Client: How does a nanobody grip a surface that mixes an aromatic ring, polar amides and charges of both signs? That is the problem at this site on a DUF98 domain-containing protein from unclassified Okeania.

The target is: MRNILAFLTKFGSIDRDIWQLQLSKGEKVIERKIFLKGKISSRNYIYAESILALERLEENFRKELLETQTPIGKVWRQQRIETFKEIVETGKKPVGELSKYFSVPPESNLLFRSYCVLTNGKSVMMITEHFPESYFLED

The starting nanobody is: QVQLVESGGGLVQPRGSLRLSCAASGFTSSISWTSWYRQAPGKEREMVSTIRIKDGRTNYSDSVKGRFTISRDNAKNTVYLHMNSLKPEDTAVYYCNARTRRGSPWGQGTQVTVSS

The two are predicted to dock like this:
């Protein structure tokens, strides 16, 4: 079981193309940034960014999501919507500004993976998860 | 509406090559991206490559970079996947997908089998 710390959610038009989602600049999205903490240690273990393509959602689903502040995963479960996941990209990058949130040196690297969530055969969301590389090199 | 038909699949030996075609019909001017996906038995569908129709910008999954090339022929409303240096791991049904304002239609798929 994990503690979630969501610290940025914004609604707006995406300012760039996102090829993993075949999303073009100007499309309406919700962008979120969250940290997942270990239950016991309270250390941040995962930093996640998500992009939800609002215009790809069914109208009733989009209205419920926007009007009720219900988390999208809960809405999917309540409406019994099947979701599928596709891995699109993995890699490594410098920790950068996230070093303070992970309590790692600024020269450290993050491992990342991006995946898309599909509903009814349509890619509706991309999630990129980041993990400190050092957590996996500790021995 | 947009309809997609894939073709060009078949049986090929390792290190061989194939060219897949995705022919689009209907409101083809509405297509902003065309992508290739594949699905092997018992596995989830995965992206292979995508091309932005407007300017031809291409992207590839890590598993196919350097071996596969996506291209387009706008006059024929057709997108190609040139597959080189094929491996048994490339065995899958390959699907074409188009992104439009109103939807994301799929083709019916074409089987690629790389014998070991």
């Amino acid at each position: 079981m994990r503690n979630i710390l969501a610290f940025l959610t914004k609604f707006g038009s995406i300012d760039r193309d996102i090829w993993q989602l075949q999303l073009s600049k100007g499309e309406k999205v919700i962008e979120r940034k969250i940290f997942l903490k270990g239950k016991i240690s309270s250390r941040n273990y995962i930093y996640a960014e998500s992009i939800l393509a609002l215009e790809r959602l069914e109208e009733n689903f989009r209205k419920e999501l926007l009007e009720t502040q219900t988390p999208i995963g809960k809405v999917w479960r309540q409406q019994r919507i099947e979701t599928f996941k596709e891995i699109v990209e993995t890699g490594k990058k410098p920790v950068g500004e996230l070093s303070k949130y992970f309590s790692v040196p600024p020269e450290s690297n993050l491992l990342f993976r991006s995946y898309c969530v599909l509903t009814n055969g349509k890619s509706v969301m991309m999630i990129t998860e980041h993990f400190p590389e050092s957590y996996f090199l500790e021995d | 509406q947009v309809q997609l038909v894939e073709s060009g699949g078949g049986l090929v030996q390792p290190r061989g090559s194939l060219r897949l075609s995705c022919a689009a019909s209907g409101f083809t001017s509405s297509i902003s991206w065309t992508s290739w996906y594949r699905q092997a038995p018992g596995k989830e569908r995965e992206m292979v490559s995508t091309i932005r129709i407007k300017d031809g910008r291409t992207n590839y999954s890590d598993s196919v970079k350097g071996r596969f090339t996506i291209s387009r022929d706008n006059a024929k409303n057709t997108v190609y996947l040139h597959m080189n240096s094929l491996k048994p791991e490339d065995t899958a049904v390959y699907y074409c997908n188009a992104r439009t304002r109103r939807g994301s239609p799929w083709g019916q798929g074409t089987q690629v089998t790389v014998s070991s």

Consultant: It has to fit the ring while finding partners for polar groups that lose their water. Every structure and effect here is predicted, and none is measured. Numbering runs sequentially along each chain, with no antibody scheme, and residues are the binder's unless I assign them to the target. Each mutant is compared with the parent, the best design so far.

Client: Does the R99T mutant bind more tightly than the starting design?

Consultant: Yes, it is predicted to, and it becomes the parent. Arg99 in CDR3 rests against target Gln22 but brings its positive charge near target Arg56. Threonine keeps the Gln22 contact without that repulsion, which probably explains the gain. Elsewhere, Ser104 meets target Lys122, while Trp33 leaves target Asp17.

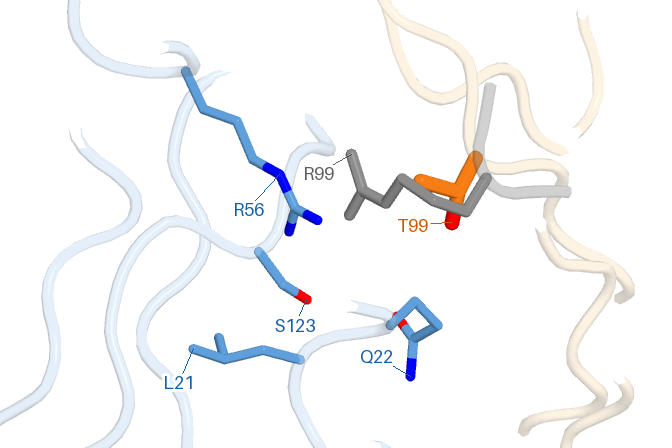
R99T near target Gln22 and Arg56, with the old side chain gray, the new one orange and target residues blue. Only one of the repeated predictions is pictured each time, with dashes for its possible hydrogen bonds; some don't hold up in repeat predictions, and the text doesn't count them.

Client: Is binding lost with W33T/T99H?

Consultant: Yes, predicted binding declines sharply, and the mutant cannot be placed reliably. In the parent, Trp33 of CDR1 lies against target Trp19 and Gln22, hydrogen-bonding to the target's Ser24 and Gln22 backbone. Threonine could hardly span all that, but histidine might also crowd Gln22, so neither replacement can be singled out.

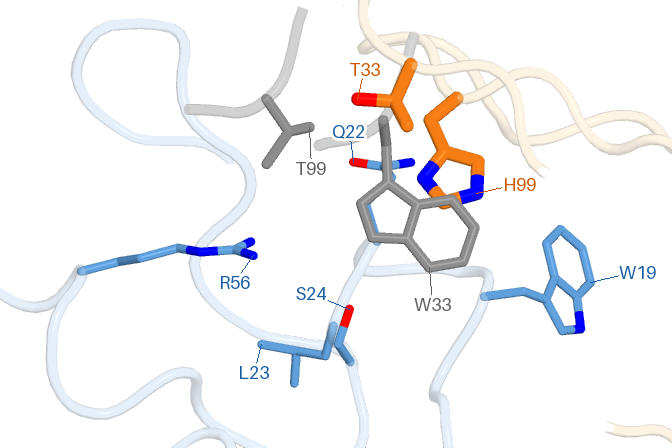
W33T/T99H with target Trp19, Gln22, Ser24 and Arg56.

Client: What does R52K/G103D do to affinity?

Consultant: It raises predicted affinity, and both replacements carry forward. Lys52 in CDR2 keeps arginine's salt bridge to target Asp17 and also nestles against that residue. Trp33 gains contact with target Asp17 and Leu23, although Asp55 now sits near Asp17's like charge. Position 103 only grazes target Lys122 either way. A closer fit around Lys52 is plausible, but its contribution is not isolated.

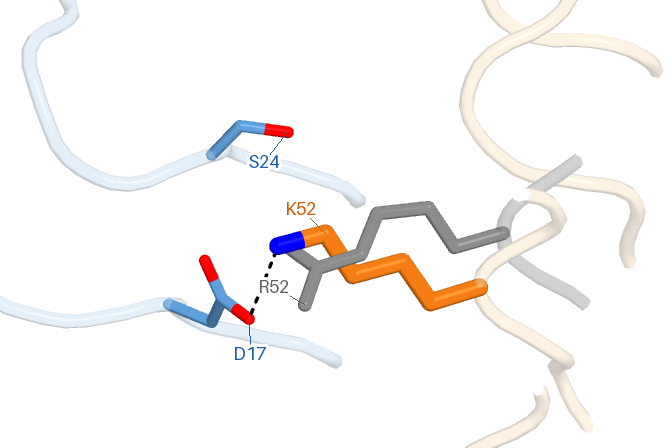
R52K beside target Asp17 and Ser24.

Client: Does the T34S mutant bind more tightly than this parent?

Consultant: No, about as tightly in the prediction, so the parent stays. Neither side chain at this CDR1 position keeps contact with the target, so the missing methyl group seems to matter little. Framework Met47 picks up target Gln20 without evident benefit.

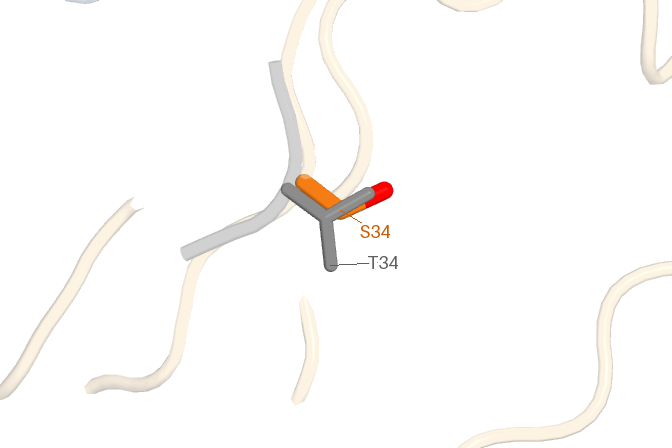
T34S, with no target residue near enough to draw.

Client: Is binding lost with S32G/S35V/T50V/S104N?

Consultant: Yes, modelled binding declines. Gly32 gives up a faint touch on target Ser24, and Val35 presses on target Gln22 where serine only brushes it. Positions 50 and 104 still meet target Trp19 and Lys122, respectively. Trading two hydroxyl-bearing side chains for valines may suit this polar area poorly, but the contacts reveal no clear cause.

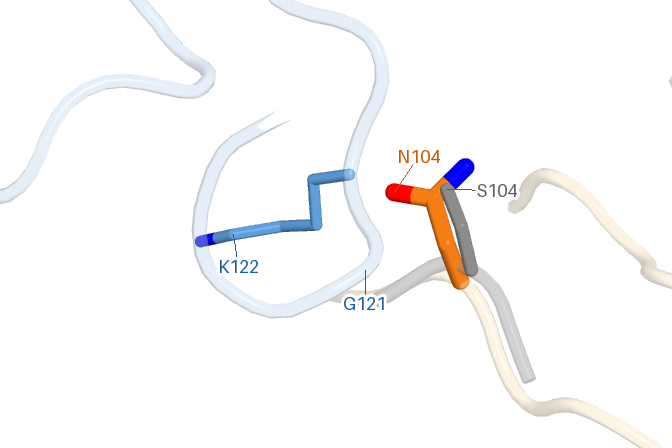
S104N beside target Gly121 and Lys122.

Client: What does N59G/S104T do to affinity?

Consultant: Nothing meaningful; computed affinity holds steady, and the pair is not kept. Glycine in CDR2 surrenders most of Asn59's contact with target Trp19, while threonine in CDR3 leans on target Lys122 as serine does.

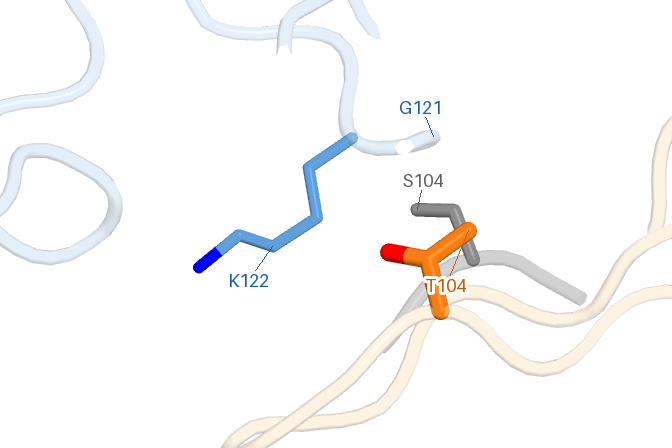
S104T next to target Gly121 and Lys122.

Client: Does N59G alone bind more tightly than the parent?

Consultant: No, it is expected to bind about as tightly. Contact with target Trp19 again fades, while Arg57 comes against target Asp17. Either the asparagine contributes little or the new contact compensates.

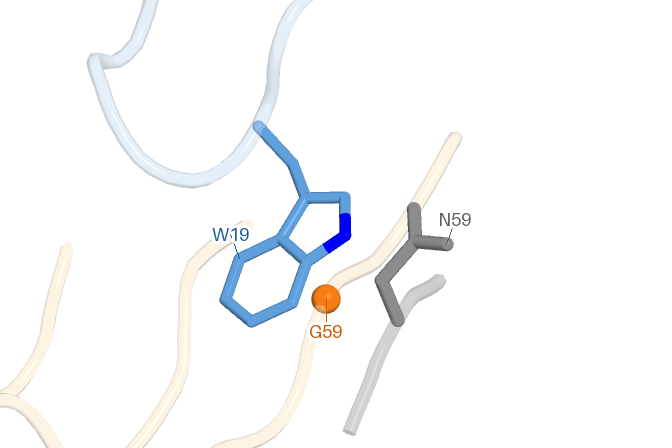
N59G beside target Trp19.

Client: Is binding lost with R102D?

Consultant: No, predicted binding is preserved, and the parent stands. An acid might attract target Lys122, but both side chains only skim it. This CDR3 position is probably too peripheral for a charge reversal to register.

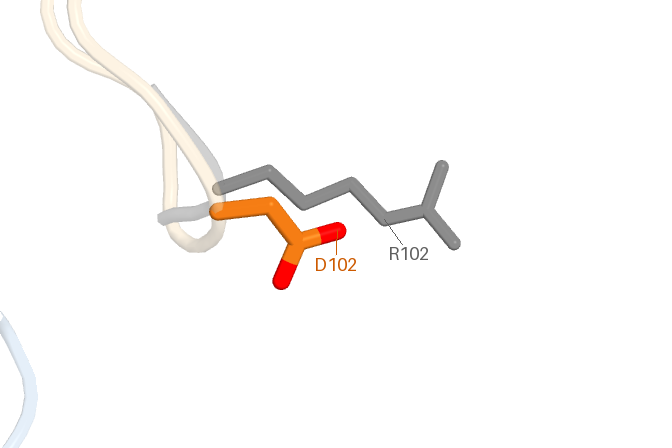
R102D, with no target residue within drawing range.

Client: What does W33F/K52N/I53L/R102D do to affinity?

Consultant: It lowers predicted affinity greatly. Phe33 still meets target Gln22 and Leu23, but loses target Asp17 and Trp19 along with both of tryptophan's hydrogen bonds. Neutral Asn52 forfeits the salt bridge to Asp17. Position 53 stays off the interface and 102 at its edge. New framework contacts, Glu44 with target Ile87 and Met47 with target Gln20, do not compensate, and positions 33 and 52 are the likeliest causes.

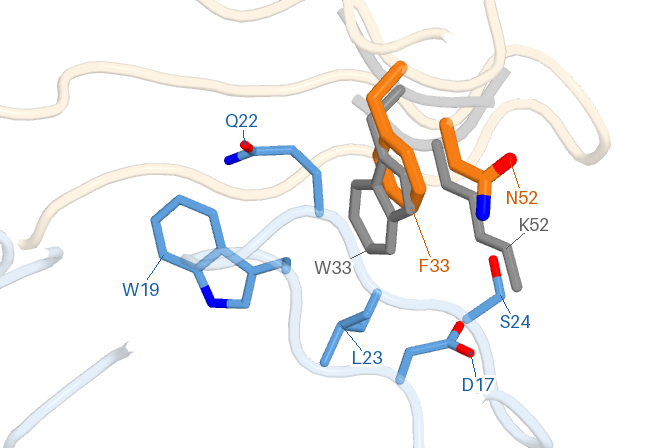
W33F/K52N with target Asp17, Trp19, Gln22, Leu23 and Ser24.

Client: Does K52N by itself bind more tightly than the parent?

Consultant: No, less tightly, as modelled. The salt bridge to target Asp17 gives way to a glancing contact with target Ser24, and Trp33 slips off target Leu23. Asp55 no longer sits near Asp17, but that relief is apparently too small. This argues for a positive charge at 52. The drop is milder than the previous mutant's, suggesting that its other replacements add harm.

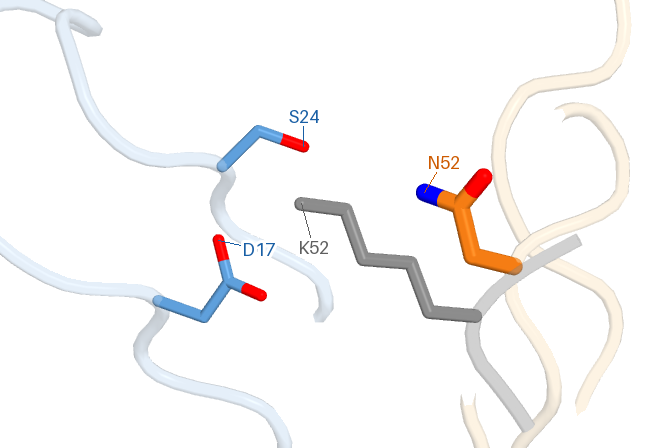
K52N near target Asp17 and Ser24.

Client: Is binding lost with S104L?

Consultant: No, it is preserved in the prediction, with no gain to keep. Leucine retains target Lys122 and also reaches target Arg56. Extra hydrocarbon against flexible, charged side chains may simply be worth little.

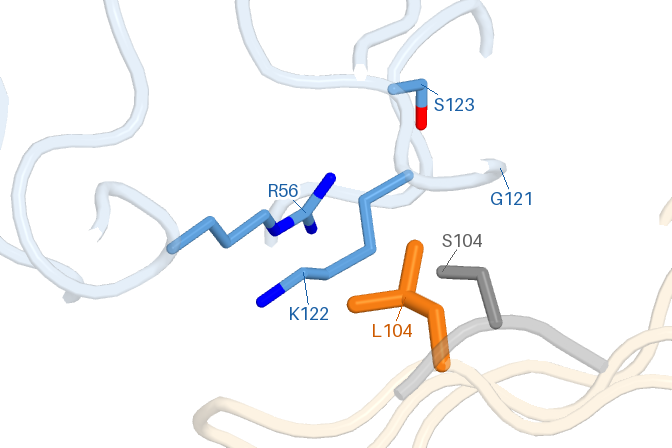
S104L with target Arg56, Gly121, Lys122 and Ser123.

Client: What does R102M do to affinity?

Consultant: Nothing meaningful; predicted affinity stays level. Methionine, like arginine, hardly reaches target Lys122. Positive, negative and neutral side chains all fare alike here.

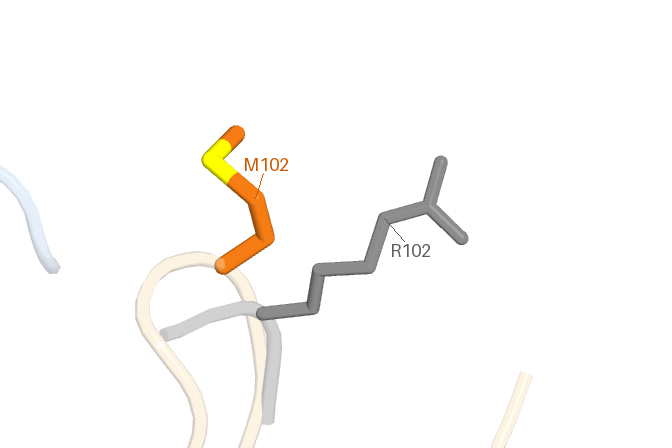
R102M, with no target residue close enough to show.

Client: Does the T50K mutant bind more tightly than the parent?

Consultant: No, it is predicted to bind far less tightly, and no dependable complex emerges. Thr50 in CDR2 sits directly against target Trp19. A long, charged lysine probably finds neither room nor a countercharge there.

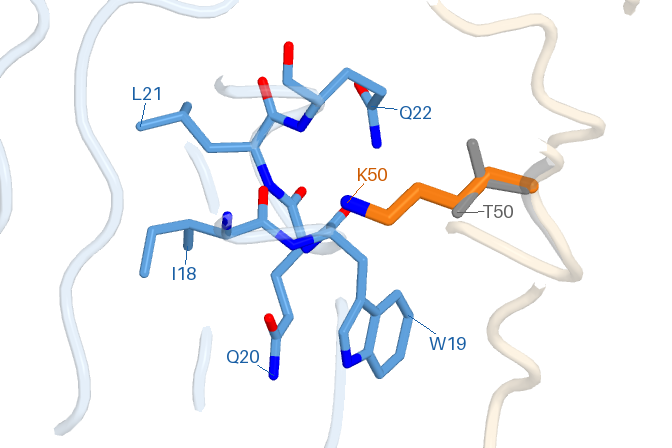
T50K laid onto the parent's pose, near target Trp19, Gln20 and Gln22.

Client: Is binding lost with T34S/S35G/N59G/S104T?

Consultant: No, predicted binding improves, and this becomes the parent. Ser34 now brushes target Gln22, as position 35 continues to do. Gly59 eases away from target Trp19, and Thr104 holds target Lys122. Thr50 trades its packing against Trp19 for a hydrogen bond to that residue's backbone. Glu44 and Met47 gain target Ile87 and Gln20, respectively, while Trp33 loses its bond to the target's Gln22 backbone.

Smaller side chains may let the surfaces settle differently. Only S35G is absent from the earlier neutral mutants, but it never appears alone, so the gain may need the combination.

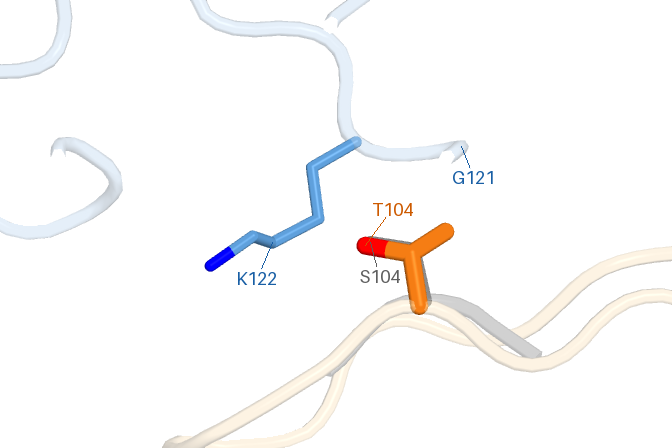
S104T alongside target Gly121 and Lys122.

Client: What does W33P/G35S/K52R/T99R do to affinity?

Consultant: It lowers computed affinity steeply, leaving no trustworthy arrangement. Three replacements restore starting residues, including Arg99, which displaces a threonine now hydrogen-bonded to target Gln22 and may revive the repulsion from target Arg56. Proline removes Trp33's broad contact and constrains the backbone, making it a strong suspect, though not an isolated one.

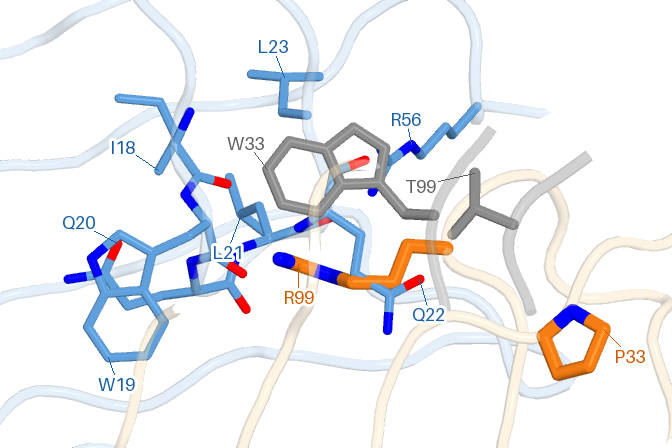
T99R and W33P laid onto the parent's pose, with target Trp19, Gln22, Leu23 and Arg56.

Client: Does W33N/S34L/K52Y/T104D bind more tightly than the parent?

Consultant: No, far less tightly by prediction. Its placement is uncertain, so I can only reason from the parent. Asparagine cannot cover Trp33's footprint, and tyrosine cannot form a salt bridge with target Asp17. Leu34 adds bulk near target Gln22, and any attraction between Asp104 and target Lys122 is evidently insufficient.

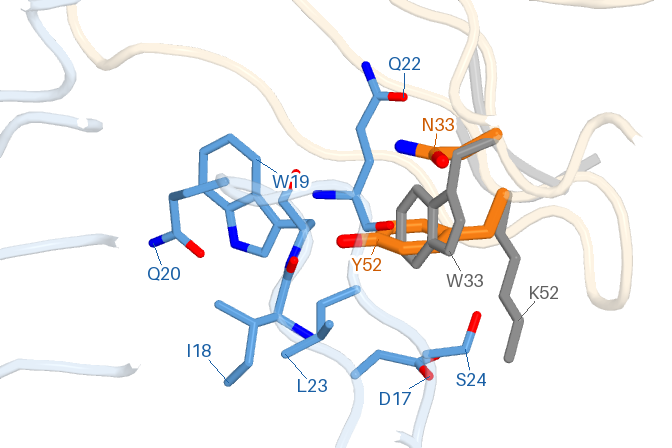
W33N/K52Y laid onto the parent's pose, with target Asp17, Trp19, Gln22 and Ser24.

Client: Is binding lost with S34H/G35L?

Consultant: Yes, predicted binding falls heavily, with no credible bound structure. The parent's small Ser34 and Gly35 lightly touch target Gln22. Larger side chains could crowd that glutamine or disturb neighboring Trp33, and either replacement might be responsible.

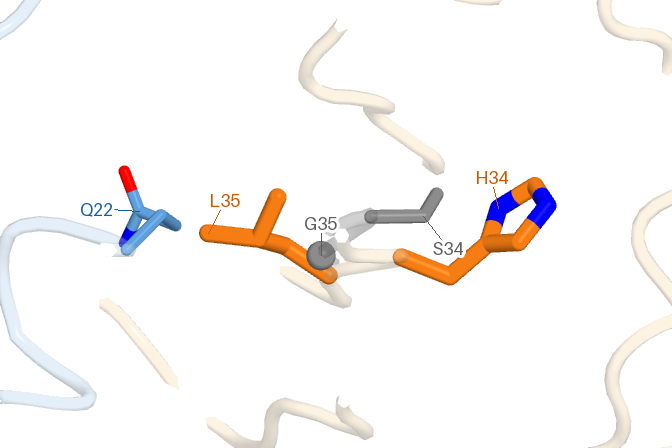
S34H/G35L near target Gln22.

Client: Which design comes out best overall?

Consultant: The one carrying T34S/S35G/R52K/N59G/R99T/G103D/S104T. It is predicted to bind far better than the start, with a confidently modelled interface.

Its sequence is: QVQLVESGGGLVQPRGSLRLSCAASGFTSSISWSGWYRQAPGKEREMVSTIKIKDGRTGYSDSVKGRFTISRDNAKNTVYLHMNSLKPEDTAVYYCNATTRRDTPWGQGTQVTVSS

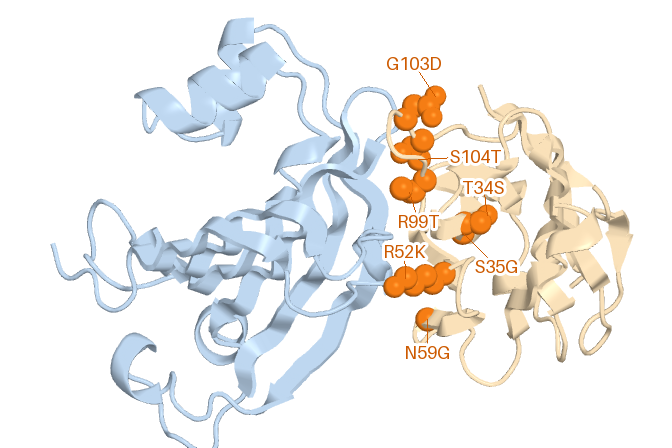
The whole final complex, with the target pale blue, the binder pale orange and side chains that differ from the start as orange spheres.

Client: So what does this target want from a binder?

Consultant: The predictions favor a close fit to the target stretch from Asp17 to Ser24. Tryptophan at 33 spans it and hydrogen-bonds to Ser24; every mutant lacking it fares far worse, though each has other replacements too. Target Asp17 favors a positive residue at 52, with Arg57 adding a second salt bridge. Target Gln22 takes hydrogen bonds from neutral Tyr37, Asn97 and Thr99, and a compact Thr50 bonds to the backbone of target Trp19.

The framework also takes part, although no replacement tests it. Arg45 and Met47 pair backbone to backbone with target Ile87, Arg45 forms a salt bridge with target Glu86, and Trp106 bonds to the backbone of target Gly121.

Positions 59, 102 and 104 tolerate the single replacements seen here. Elsewhere, the predictions favor keeping 34 and 35 small, and avoiding lysine at 50, loss of the charge at 52, and a positive charge at 99 beside target Arg56.